# Substitutions in a minibinder against a SUF system NifU family protein

The target is a bacterial SUF system NifU family Fe-S cluster assembly protein.

Target sequence: MSSALDDMYREVILDHYRAPRGKKPLEKTDITSTGHNPACGDELELDLAVEDGKVAGVHVDCKGCAISTASASMLAETVKGMPLDDAIRLAEAVRKMLKGEEVELPEDLGDLEALKGVRQFPVRIKCALLAWLTLIEGMKRYRDGQTDTAGTVVSTEQDEPTTT

Starting binder sequence: GESVEERGKRILREMLSALGVKDEKEIRFEQEEFSIMYRAFMKGEASEKEFRNFLDNAYNNHASELKDKKKIEEARRLLEELFNLVVEEKRQ

The two are predicted to dock like this:
């Protein structure tokens, strides 16, 4: 029943909290993006290395709760190796799913599926969103050719599409 | 009796109640987060600063909804009680 599935999702989240992925420093950084959740003080720095149009490496530095940490960890292990366009599409789908929109996630997401379990805790949705909003902004700025991405800070309180 | 970890979970529940958290699944998740951090702290795998940050984040996740100021002050007091409880246990 849904309770057993929720228990499984919780255990995956807690595993990523105990043993976060994406902690190996990068030798080369092509994208740096920073985000914060002003409601609780969670902060994330996300660094990506890009090679041949793909995410070659991911480093995350998360100062936050178990859900923020696990979400960043799942992001790091899931998007490594992806073409940039695929990583952006995935991140936008995860954002929509967390915000309660109807969206189909790819079936082969491994541990990332467990983020669906955060929806049972509405106050924690922003914790899960932080990493994905940070990725979306960093990658969009990179694709737009912006050379200085280090000064931009994404806020979970201002989650709006960049249309201009 | 009640171990320090169990007492810590109870104080955490009281803090969350003061902040208006009523969902039992949500309280249990916070208590599991606490257990993981508590054990890491007692083993020396997490610093006192990291333990403090954990507690502050747990408080801030729920205090940001700007509820009754008296209850917010009660929750802050419970936060400090929980911190002191665990730090004193570590010193023994």
């Amino acid at each position: 029943m849904s309770s057993a599935l929720d228990d499984m999702y919780r255990e995956v989240i807690l595993d990523h909290y105990r043993a976060p992925r994406g902690k190996k420093p990068l030798e080369k950084t092509d994208i740096t993006s920073t985000g914060h959740n002003p409601a609780c003080g969670d902060e994330l720095e996300l660094d990506l290395a890009v090679e041949d149009g793909k995410v070659a490496g991911v480093h995350v530095d998360c100062k936050g709760c178990a859900i923020s940490t696990a979400s960043a960890s799942m992001l790091a292990e899931t998007v490594k190796g992806m073409p940039l366009d695929d990583a952006i599409r995935l991140a936008e789908a995860v954002r929509k799913m967390l915000k309660g929109e109807e969206v189909e996630l790819p079936e082969d997401l491994g541990d990332l599926e467990a983020l669906k379990g955060v929806r049972q805790f509405p106050v924690r949705i922003k914790c899960a969103l932080l990493a994905w909003l940070t990725l979306i902004e960093g990658m969009k700025r990179y694709r737009d050719g912006q050379t200085d991405t280090a000064g931009t800070v994404v806020s979970t309180e201002q989650d709006e599409p960049t249309t201009t | 009796g009640e171990s320090v970890e169990e007492r810590g979970k109870r104080i955490l529940r009281e803090m969350l109640s003061a902040l208006g958290v009523k969902d039992e699944k949500e309280i249990r998740f916070e208590q599991e987060e606490f257990s993981i951090m508590y054990r890491a702290f007692m083993k020396g795998e997490a610093s006192e600063k990291e333990f403090r940050n954990f507690l502050d984040n747990a408080y801030n996740n729920h205090a940001s909804e700007l509820k009754d100021k008296k209850k917010i002050e009660e929750a802050r007091r419970l936060l400090e009680e929980l911190f002191n409880l665990v730090v004193e246990e570590k010193r023994q």

All structures and outcomes here are computed predictions, and real binding may differ.

## 1. E26I

Glu26, in the binder's second helix, rests against target Phe121. With isoleucine in its place, how does the binder compare with the starting design?

It is predicted to bind far worse, and no reliable bound arrangement emerges. A hydrophobic residue might seem to suit an aromatic neighbor, but glutamate's charge, flexibility or helix preference may matter more.

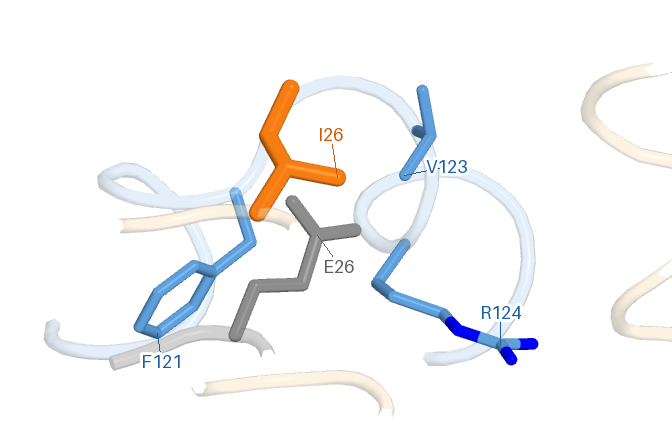
E26I, with the old side chain in gray, the new one in orange, and target Phe121, Val123 and Arg124 in blue. Only one of the repeated predictions is pictured each time, with dashes for its possible hydrogen bonds; the text counts only contacts that most of the models share.

## 2. R28E

Binder Arg28, also in helix 2, makes no lasting contact with the target. Is it fair to say that a glutamate mutant outperforms the starting design?

No, predicted performance is on par. Glu28 only grazes target Arg10, and binder Asn57 gains contact with target Cys40. The position is probably too peripheral for charge reversal to matter, and Arg28 stays.

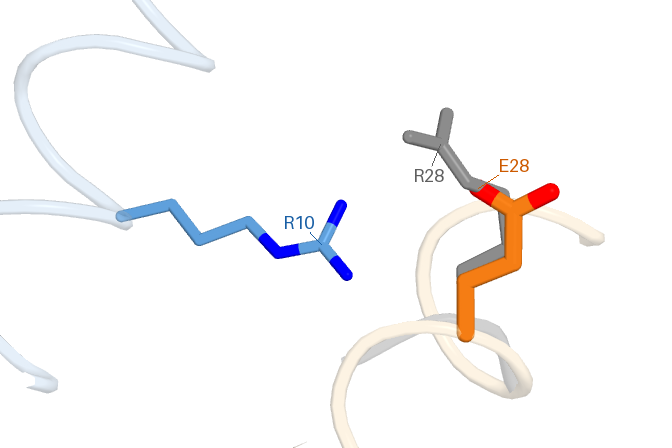
R28E beside target Arg10.

## 3. N61F

Asn61, in binder helix 3, touches target Cys40 and Arg124. Does phenylalanine here make the binder hold on more or less tightly?

Less tightly, the prediction suggests. The ring keeps both contacts and adds target Val123 and Cys127. Binder Phe29 gains target Ala66, but binder Asn60 loses Cys40. The extra bulk may disturb the neighboring fit.

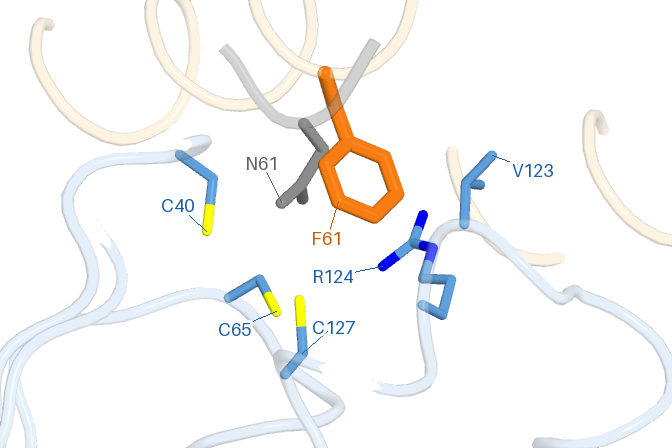
N61F among target Cys40, Val123, Arg124 and Cys127.

## 4. E33N

Binder Glu33, in helix 2, lies against target Ala66, hydrogen-bonds to its backbone and forms a salt bridge with target Arg124. Does asparagine make a better or a worse binder?

A far worse one is predicted, with no dependable placement on the target. Being neutral, asparagine cannot form the salt bridge, and it may be too short to reach the backbone.

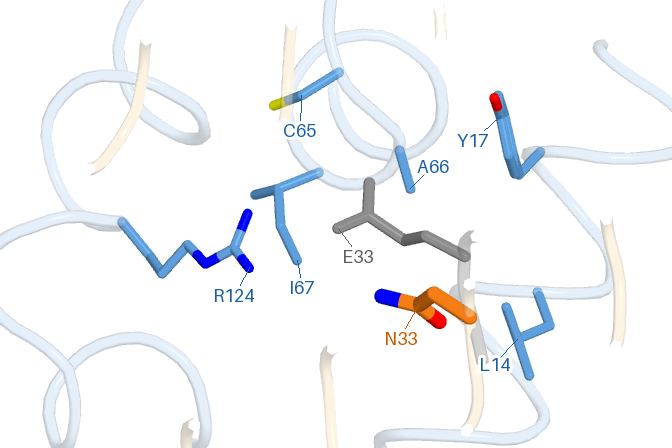
E33N near target Ala66, Ile67 and Arg124.

## 5. F29Y

Phe29, in binder helix 2, nestles among target Arg10, Ile13, Leu14, Ile67 and Phe121. If the binder carried tyrosine here, would binding strengthen?

No, it is expected to weaken greatly, and the modelled complex becomes uncertain. Tyrosine adds only a hydroxyl, so this largely nonpolar pocket probably lacks either room or a hydrogen-bonding partner for it.

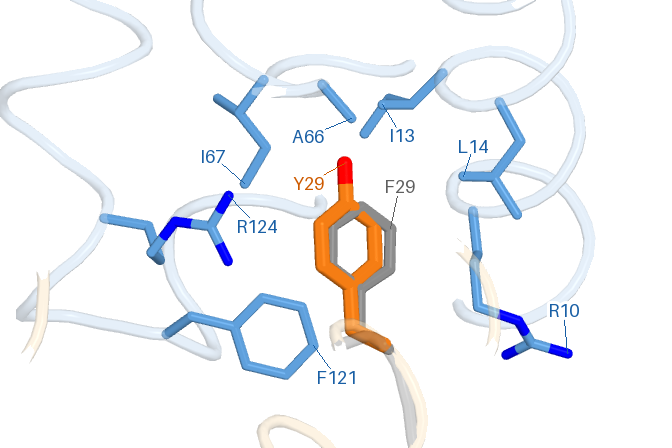
F29Y laid onto the earlier design's pose, with target Arg10, Ile13, Leu14, Ile67 and Phe121.

## 6. I36L

Farther along helix 2, binder Ile36 meets target Leu14, Tyr17 and Arg18. After substitution with leucine, how does binding compare with that of the starting design, still the best so far?

Predicted binding is worse. Leu36 retains only Leu14, and binder Asn61 loses its contact with target Cys40. Leucine is the same size but branches farther from the backbone, which points to shape as the cause.

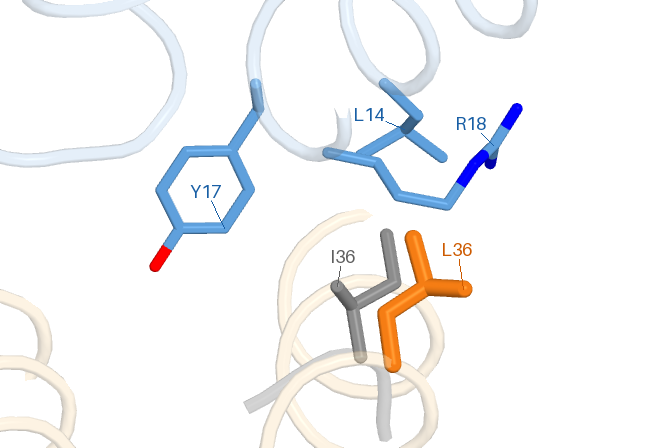
I36L with target Leu14, Tyr17 and Arg18.

## 7. I36V

The same Ile36, next to target Leu14, Tyr17 and Arg18, now becomes valine. Is it true that this mutant outperforms the starting design?

Yes, it is predicted to bind better, and it becomes the best design so far. Val36 keeps Tyr17 and Arg18 while giving up Leu14. Valine shares isoleucine's branching at the beta carbon and may fit more easily for being smaller, though the contacts alone do not explain the gain.

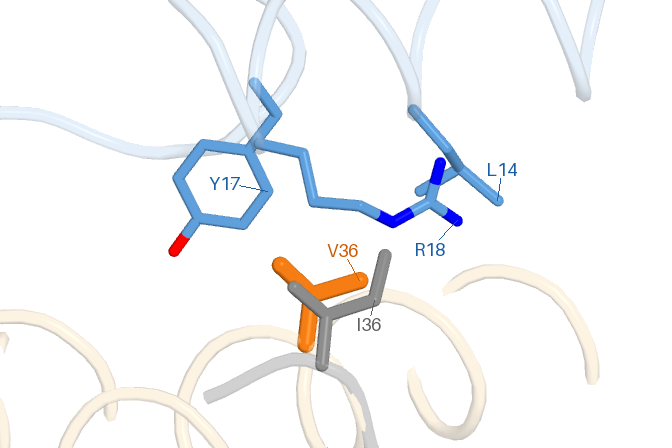
I36V with target Leu14, Tyr17 and Arg18.

## 8. H62Y

In the binder that now carries Val36, His62 of helix 3 just brushes target Val123. With tyrosine there, is binding tighter or looser?

Apparently neither, as computed binding looks about the same. Tyr62 sits more fully against Val123, but a contact at what seems to be the rim may be worth little. His62 stays.

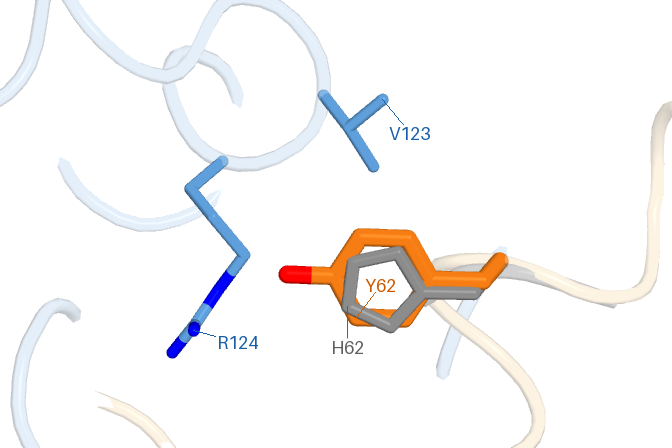
H62Y near target Val123 and Arg124.

## 9. V36D

Binder Val36 leans on target Tyr17 and Arg18. Does aspartate turn the best design so far into a better or a worse binder?

A much worse one, according to the prediction, which finds no convincing complex. Although Arg18 offers an opposite charge, this spot probably needs nonpolar packing against the tyrosine ring and the arginine's carbon chain. Aspartate is also a poor helix former.

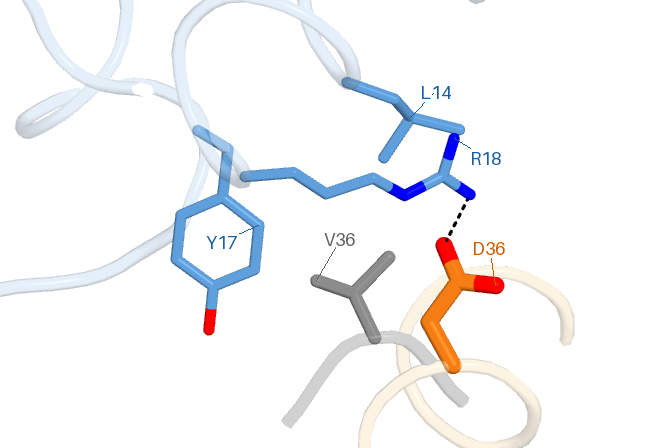
V36D with target Leu14, Tyr17 and Arg18.

## 10. F83H

Phe83, in binder helix 4, has no consistent contact with the target. Would binding get stronger with histidine in its place?

No, it is expected to stay about level. His83 does not engage the target either, which likely explains the indifference. The substitution is not carried forward.

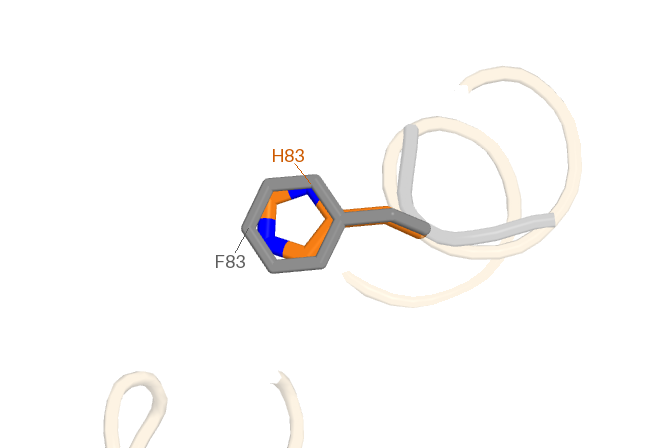
F83H, with no target residue close enough to be drawn.

## 11. E33F

Binder Glu33, which hydrogen-bonds to the backbone of target Ala66 and pairs with target Arg124, becomes phenylalanine. How does this mutant compare with the best design so far?

Its modelled binding is worse. The ring contacts target Ile13, Leu14, Tyr17, Ala66 and Ile67, but both polar links are gone. Binder Phe54 gains Tyr17, and binder Asn57 moves its hydrogen bond from target Asp42 to the backbone of target Gly64. Considered alongside E33N, this suggests that hydrophobic packing only partly makes up for glutamate's interactions.

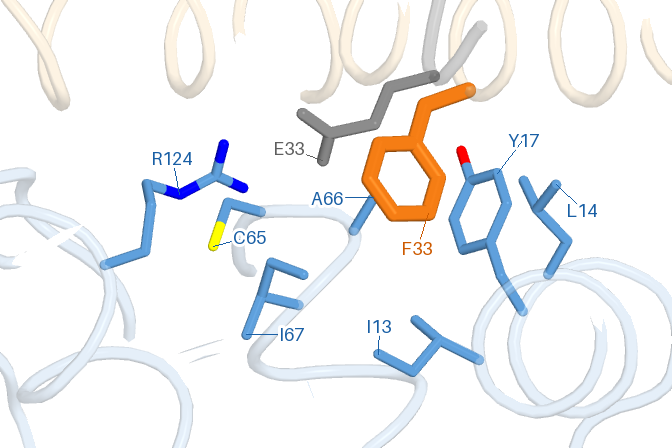
E33F among target Ile13, Leu14, Tyr17, Ala66, Ile67 and Arg124.

## 12. E26V

Valine replaces binder Glu26, the neighbor of target Phe121. Can this mutant be said to outperform the best design so far?

No, it is predicted to fall far short, with no trustworthy position on the target. Valine, like isoleucine, is uncharged and beta-branched, so the two may fail here for a shared reason.

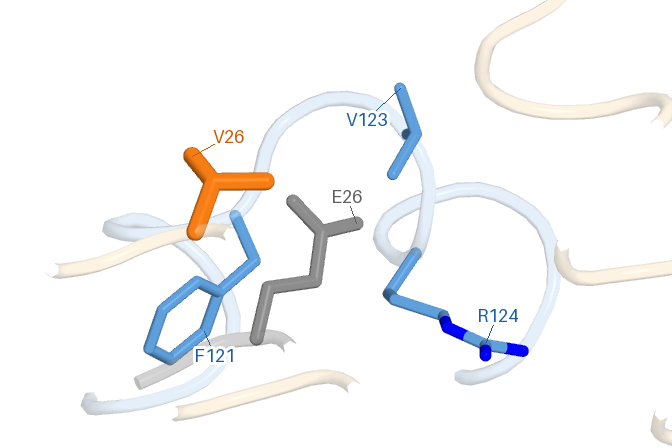
E26V near target Phe121, Val123 and Arg124.

## 13. N57W

In the best design so far, Asn57 of helix 3 hydrogen-bonds to target Asp42. Does tryptophan make the binder grip more or less firmly?

Less firmly, by prediction. Trp57 trades that bond for one to the backbone of target Cys40 and lies against target Cys40, Lys63, Gly64 and Cys65. The large indole may fit too awkwardly to repay the lost interaction.

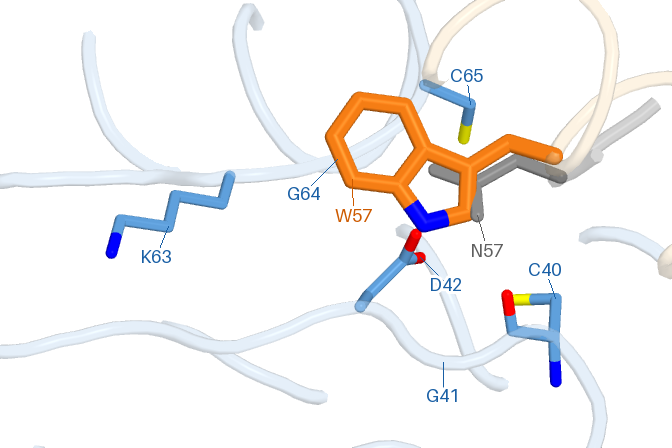
N57W among target Cys40, Asp42, Lys63, Gly64 and Cys65.

## 14. D23E

Asp23, in the binder loop before helix 2, makes glancing contact with target Gln120 and Phe121. Is the glutamate mutant a better or a worse binder?

A worse binder is expected. Glu23 has no persistent target contact, while binder Glu33 picks up target Tyr17. These changes do not explain the decline; perhaps the shorter aspartate better supports the loop's shape.

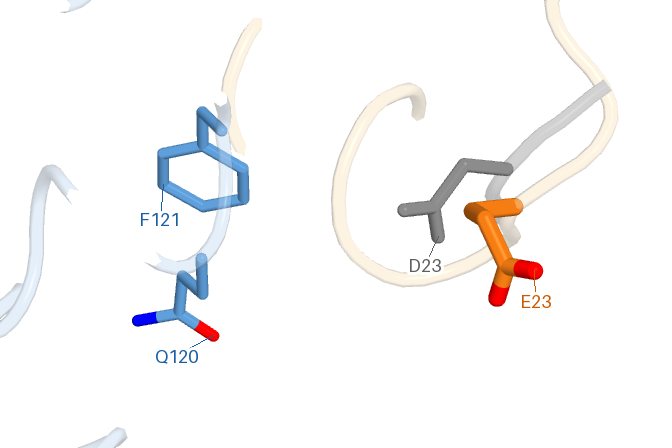
D23E near target Gln120 and Phe121.

## 15. E26W

If the binder carried tryptophan where Glu26 meets target Phe121, would it bind more strongly than the best design so far?

No, predicted binding weakens sharply. Trp26 touches target Ile67, Phe121 and Arg124, but binder Phe29 loses Phe121, and binder Glu32 loses both its packing and its salt bridge with target Arg10. The ring may push helix 2 out of place. Since isoleucine and valine also fare badly, losing a negative charge near Arg124 could be the common cause.

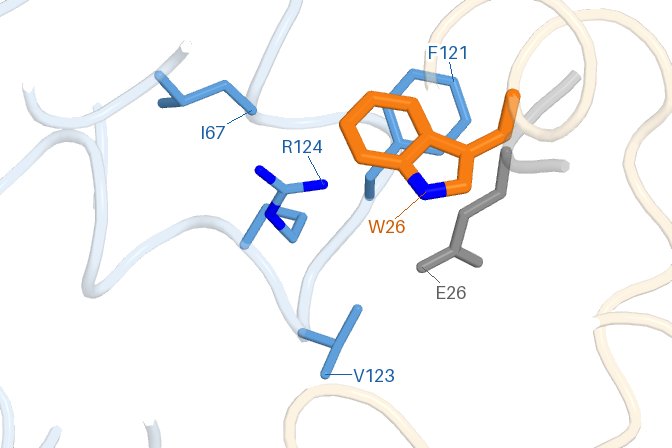
E26W with target Ile67, Phe121, Val123 and Arg124.

## 16. N57I

Isoleucine replaces binder Asn57, the hydrogen-bonding partner of target Asp42. How does binding compare with that of the best design so far?

It is predicted to be far better, and the substitution is kept. Ile57 settles against target Cys40, Gly41, Asp42, Gly64 and Cys65, while binder Phe54 gains contact with target Tyr17. A compact hydrophobic side chain probably fits this surface of glycines and cysteines better than polar asparagine or bulky tryptophan does.

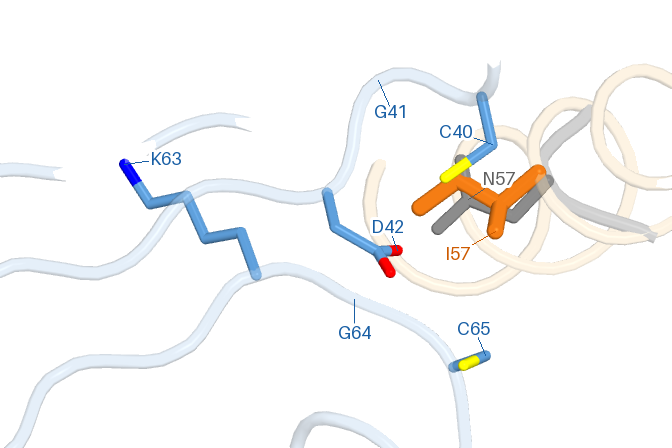
N57I among target Cys40, Gly41, Asp42, Gly64 and Cys65.

## What this target wants from a binder

The best design overall carries I36V and N57I, and is predicted to bind far better than the starting design.

Final sequence: GESVEERGKRILREMLSALGVKDEKEIRFEQEEFSVMYRAFMKGEASEKEFRNFLDIAYNNHASELKDKKKIEEARRLLEELFNLVVEEKRQ

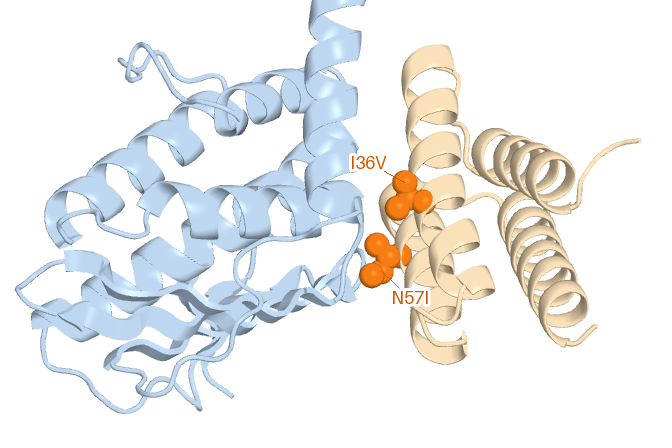
The final complex, with the target in pale blue, the binder in pale orange, and the I36V and N57I side chains as orange spheres.

The predictions favor an interface carried by binder helices 2 and 3. On helix 2, they favor phenylalanine at 29 in the pocket around target Ile13, Leu14, Ile67 and Phe121, and a small, beta-branched valine at 36 against target Tyr17 and Arg18. Glutamate is preferred at 26, beside target Phe121, and at 33, where it reaches the target's Ala66 backbone and Arg124. Binder Glu30 and Glu32 add salt bridges to target Arg124 and Arg10, respectively, though neither is tested by substitution.

On helix 3, the predictions favor isoleucine at 57 against the target's cysteine and glycine patch, with binder Asn60 and Asn61 beside target Cys40. The substitutions tried at binder positions 28, 62 and 83 make little predicted difference.

They disfavor hydrophobic replacements at binder position 26, an added hydroxyl at 29, loss of glutamate at 33, leucine or aspartate at 36, and lengthening Asp23. Large aromatic rings at 26, 33, 57 and 61 are also best avoided: each one tried touches more of the target, yet lowers predicted binding.